# Reviewing a minibinder against a Sanguibacter AbiEi domain protein

A lone phenylalanine sat at one end of the binding site, a helical, alanine-rich surface on the AbiEi antitoxin C-terminal domain-containing protein from Sanguibacter.

Target sequence: MAPGRTLHDLLALPPTVRAPFTPQGLRMSATTWATSLRDGDIVEVRPGFAVVPGTPITARLRAWSIAADVPRGVVVGRASAAWVHTGYGPPKRVCVLYSPGGYRPRDMRRLEICQATVRTWERDNFATGDTGTDEAPRTIPVTTVVRTAMDVATWSDHEQSATLLTHLVAAGLDVDEALHRLDLVASWRGAETARTRLLAVRRATGAARQALASAFEPVIR

Starting 66-residue minibinder: MTLAELSQRVDPDPLRAFFRREIERVAREIRDAEAAGDGGDSAAEREERRFELTIVIDMLERVNSQ

All structures and changes in binding described here were computed rather than measured.

The binder's third helix lay across the target from His158 to Thr205, while its first two helices covered the end around the target's Leu212 and Phe216. Residues numbered above 66 belong to the target, and all others named here belong to the binder. Each step began from the working design, the best so far.

## Step 1: Val56Phe

In this model, Val56Phe appeared to leave the binder far better at binding the target. Valine on the third helix had only grazed the target's Ala204, whereas phenylalanine settled against it. Alanine leaves room for a large neighbour, so the ring plausibly buried more nonpolar surface, although nearby contacts also shifted. The edit was kept.

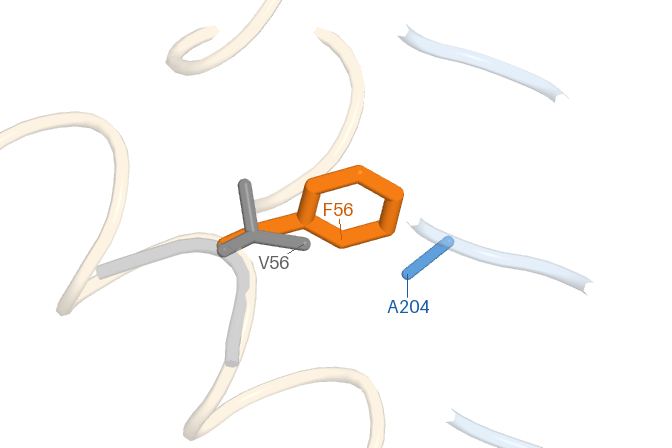
Val56Phe is shown with the old side chain in gray, the new one in orange and the target's Ala204 in blue. These views use one predicted model apiece and draw its polar contacts as dashes; the text follows the consensus of the predictions, so the two can differ.

## Step 2: Phe18Tyr + Glu48Lys

Next to the working design, the Phe18Tyr + Glu48Lys variant was predicted to bind worse. On the second helix, tyrosine preserved the contacts with the target's Ala207, Ala208 and Ala211. On the third, lysine replaced a salt bridge to Arg203 with a like charge close by. Repulsion was the likelier cause, but the edits were not separated. Both were dropped.

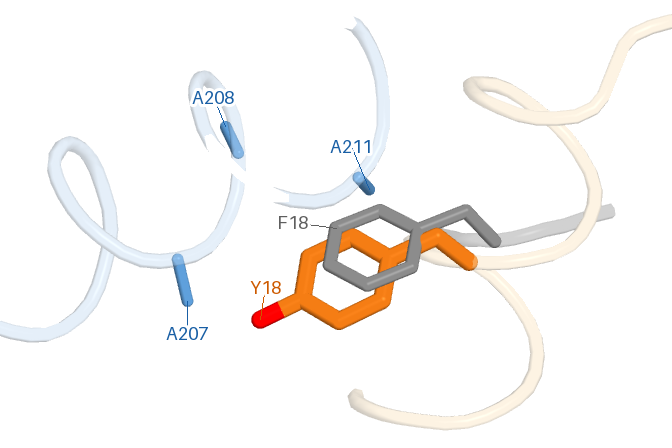
Phe18Tyr is shown beside the target's Ala207, Ala208 and Ala211.

## Step 3: Phe51Pro

The computed verdict on Phe51Pro was greatly reduced binding. Phe51 had reached from the third helix into a pocket formed by the target's His158, Ser161, Ala162, Leu165, Arg197 and Ala200. The variant could not be placed reliably, but proline presumably left that pocket empty and may have distorted the helix. Phenylalanine stayed.

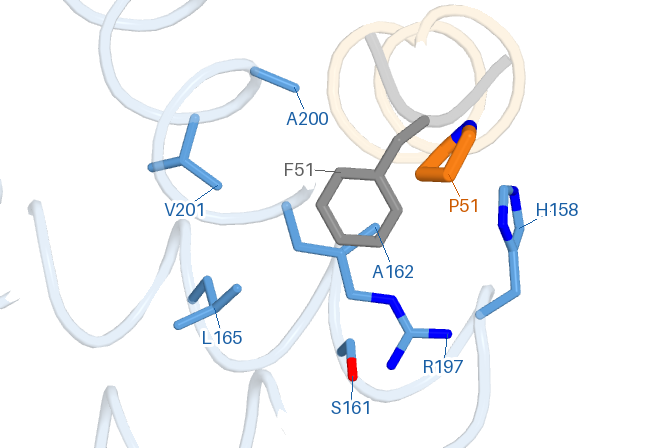
Phe51Pro is laid onto the earlier design's pose, among target residues including His158, Leu165 and Arg197.

## Step 4: Phe18Ile + Ile55Val

With Phe18Ile + Ile55Val, the binder was expected to bind far less readily. Ile18 held on to the target's Ala211 but lost Ala207 and Ala208. On the third helix, the shorter Val55 retained Ala162 and Val201 but lost Thr166, Ala200 and Ala204. Thinner nonpolar packing at either position could have been responsible, and neither edit was kept.

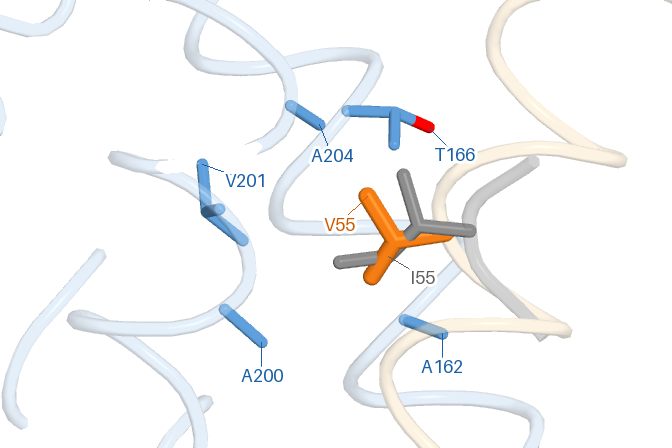
Ile55Val is shown with the target's Ala162, Thr166, Ala200, Val201 and Ala204.

## Step 5: Asp58Ala

Asp58Ala appeared to make the modelled binder better at binding. Aspartate on the third helix had by now only brushed the target's Thr163 and Thr166, while alanine rested against Thr166. Removing a charge without a good partner probably lowered the cost of shedding water. The edit was carried forward, despite a lost hydrogen bond from the binder's Arg62 to Thr166.

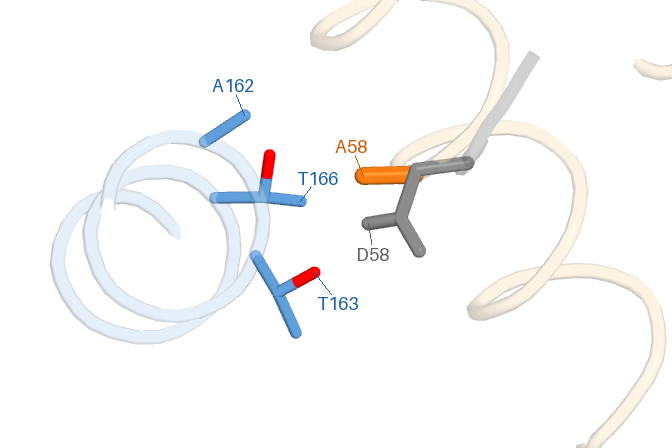
Asp58Ala is shown beside the target's Ala162, Thr163 and Thr166.

## Step 6: Phe51Asn

Compared with the working design, the Phe51Asn variant was predicted to bind far worse. Its placement was too uncertain to read contacts from, though a small polar amide seemed a poor substitute for a ring beside the target's Leu165 and Ala200. The edit was discarded.

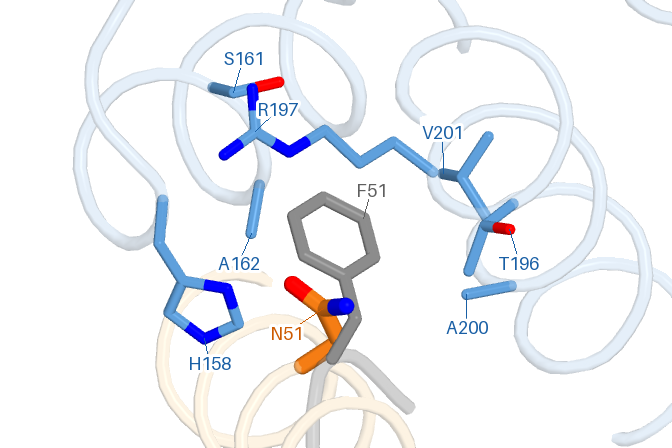
Phe51Asn is shown among target residues including His158, Ala162 and Ala200.

## Step 7: Ala58Met

The prediction for Ala58Met was reduced binding. Methionine met the target's Ala162 and Thr163 in place of Thr166, while the binder's Ile55, Met59 and Arg62 lost contact with Ala162, Ala204 and His167, respectively. The longer side chain may have crowded the helix out of position. Alanine remained.

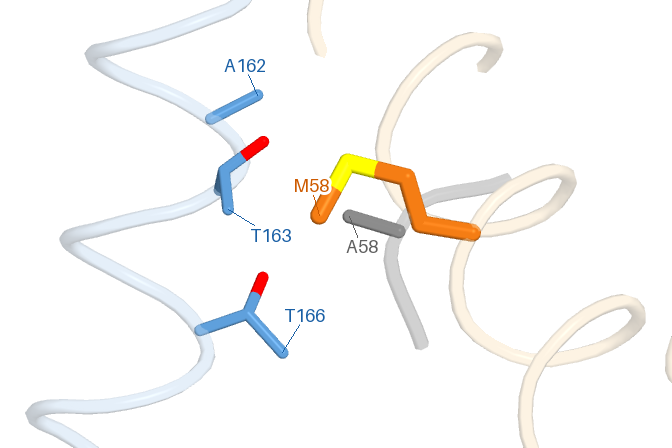
Ala58Met is shown with the target's Ala162, Thr163 and Thr166.

## Step 8: Thr54Asp

Carrying Thr54Asp, the binder was expected to engage the target less readily. This third-helix position kept its hydrogen bond and packing with the target's His158 but lost touch with Glu159 and Ala162. A negative charge near Glu159 was a plausible cause, and the edit was set aside.

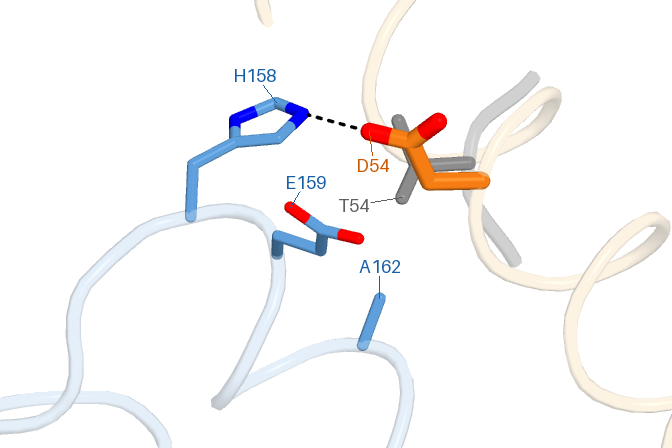
Thr54Asp is shown beside the target's His158, Glu159 and Ala162.

## Step 9: Phe51Asp

In the model, Phe51Asp left the binder far worse at binding. Aspartate hydrogen-bonded to the target's His158 but gave up the rest of the pocket, and the binder's Thr54 lost its own bond to that histidine. A polar contact at the rim apparently could not replace a buried ring. The edit was dropped.

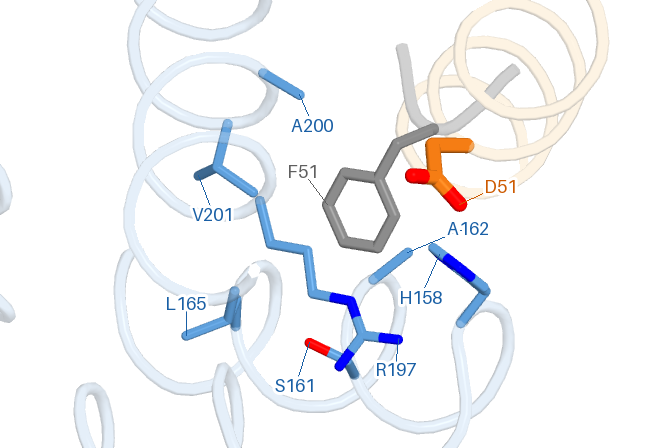
Phe51Asp is shown among target residues including His158, Ser161 and Arg197.

## Step 10: Arg9Gln + Phe51Tyr

Next to the working design, the Arg9Gln + Phe51Tyr variant was predicted to bind about equally well. On the first helix, glutamine lost arginine's contact with the target's Phe216. Tyrosine kept most pocket contacts, losing Leu165 but hydrogen-bonding to Ser161 and the backbone of Ala162. Another aromatic ring therefore seemed tolerable, though the edits could have offset each other. Neither was adopted.

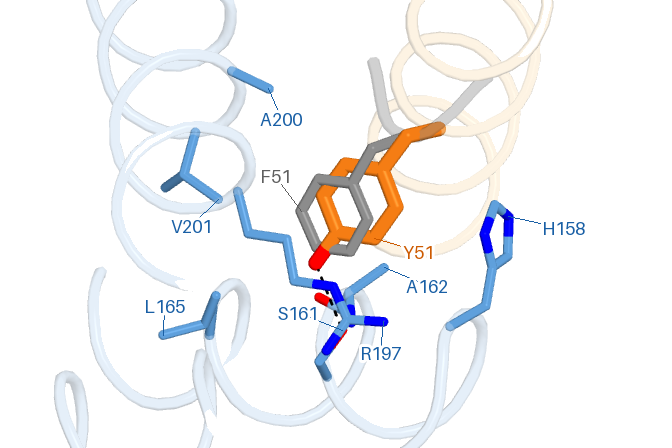
Phe51Tyr is shown among target residues including Ser161, Ala162 and Leu165.

## Step 11: Phe51Leu

The modelled verdict on Phe51Leu was sharply reduced binding. Leucine reached the target's Ala162, Arg197 and Ala200 but missed His158, Ser161 and Leu165, and the binder's Thr54 came away from His158. Hydrophobicity alone seemed insufficient without the ring's size and flat shape. Phenylalanine was retained.

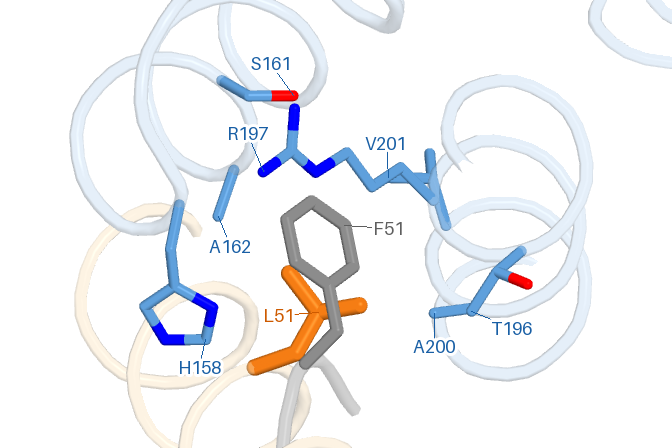
Phe51Leu is shown among target residues including Ala162, Arg197 and Ala200.

## Step 12: Arg50Thr

With Arg50Thr, the binder was expected to bind much as before. Both side chains on the third helix merely skimmed the target's His158, so there was probably little to gain or lose. The working design stood.

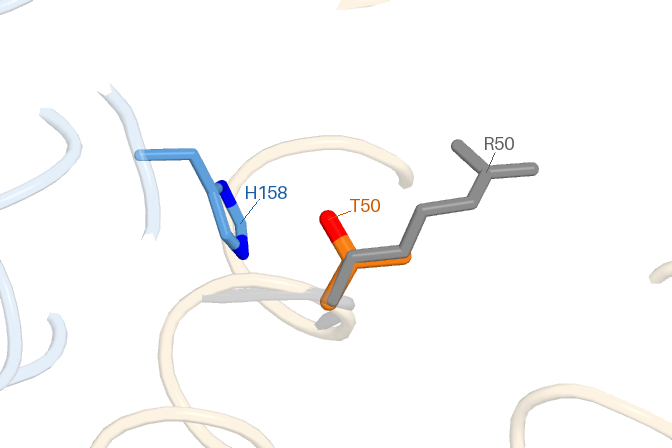
Arg50Thr is shown near the target's His158.

## Step 13: Val10Leu

In this model, Val10Leu left binding essentially no better or worse. From the loop after the first helix, either residue leaned on the target's Leu212 and Phe216, and the extra carbon found no new partner. Valine stayed.

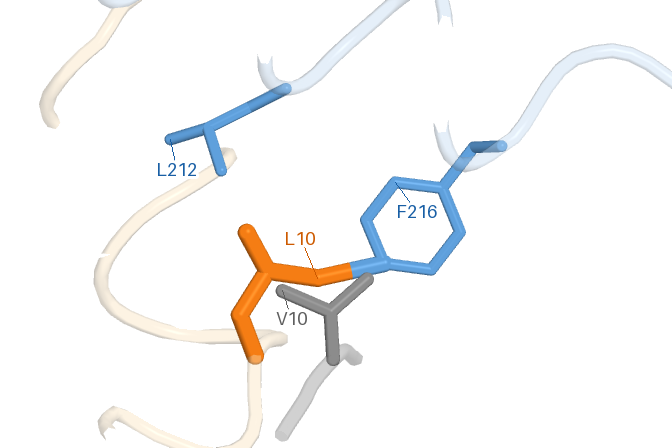
Val10Leu is shown beside the target's Leu212 and Phe216.

## Step 14: Thr54Ser

Against the working design, the Thr54Ser variant was predicted to bind better. Serine preserved the hydrogen bond to the target's His158 while shedding threonine's packing against His158, Glu159 and Ala162. A smaller neutral hydroxyl group may have fitted more easily, but the contacts alone did not explain the gain. The edit was kept.

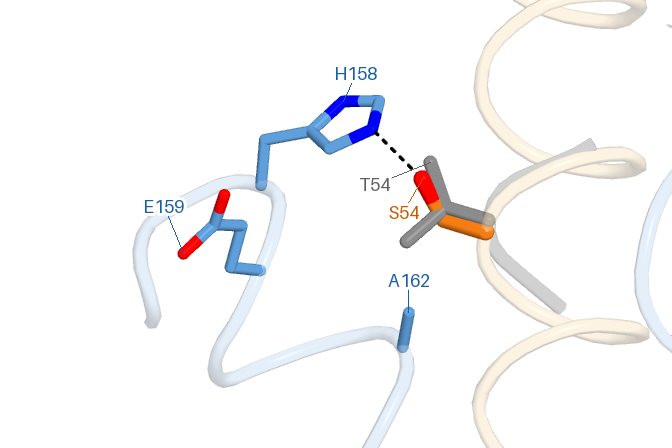
Thr54Ser is shown with the target's His158, Glu159 and Ala162.

## Step 15: Phe51Ala

The computed result of Phe51Ala was much weaker binding. Where the ring had filled the pocket, alanine scarcely reached the target's His158, Thr196 and Ala200. The binder's Glu48 also lost its salt bridge to Arg203. The vacated pocket was the likely cause, and the edit was discarded.

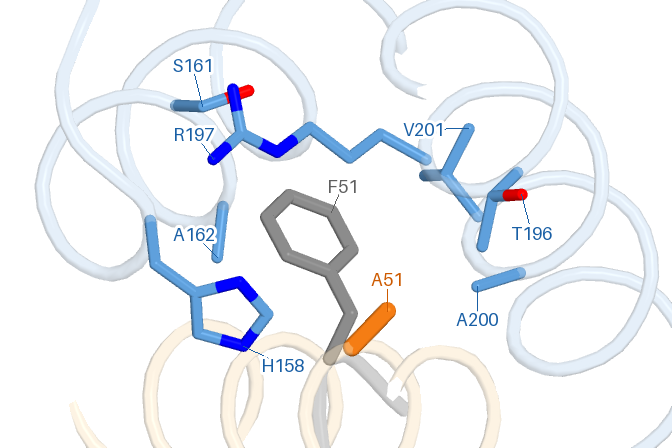
Phe51Ala is shown among target residues including His158, Thr196 and Ala200.

## Step 16: Ser7Val + Phe18Val

Given Ser7Val + Phe18Val, the binder was predicted to bind more readily. Position 7 on the first helix remained in only glancing contact with the target's Leu212. Position 18 moved from Ala207, Ala208 and Ala211 onto Leu212, and the binder's Glu52 gained contact with Ala204. The helices may have settled differently, but neither edit could be credited alone. Both were kept.

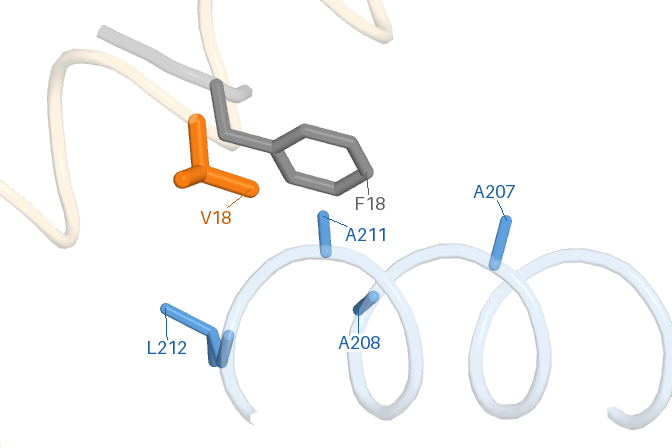
Phe18Val is shown with the target's Ala207, Ala208, Ala211 and Leu212.

## The final design

The best design carried Ser7Val + Phe18Val + Thr54Ser + Val56Phe + Asp58Ala. It was predicted to bind far better than the start, with a confidently modelled interface.

Final sequence: MTLAELVQRVDPDPLRAVFRREIERVAREIRDAEAAGDGGDSAAEREERRFELSIFIAMLERVNSQ

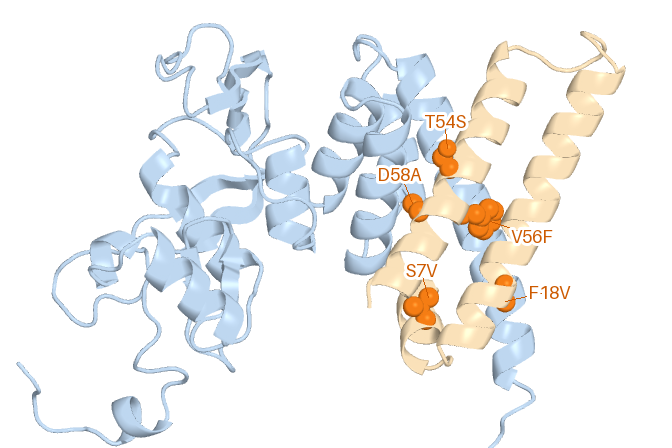
The final complex is shown with the target in pale blue, the binder in pale orange and side chains that differ from the start as orange spheres.

## What this target wanted

Above all, the predictions favored an aromatic ring at binder position 51, in the pocket lined by the target's His158, Leu165 and Arg197. Along the same helix, they favored phenylalanine at 56 over Ala204, a small uncharged residue at 58 against Thr166, and serine at 54 bonded to His158. Paired edits gave less certain support for keeping Ile55 and an acidic residue at 48 facing Arg203, and for valines at 7 and 18. Positions 10 and 50 tolerated the replacements tried.

The predictions argued against aspartate or methionine at 58, aspartate at 54 and probably a positive charge at 48. Most consistently, they disfavored every nonaromatic replacement tried at 51, even leucine.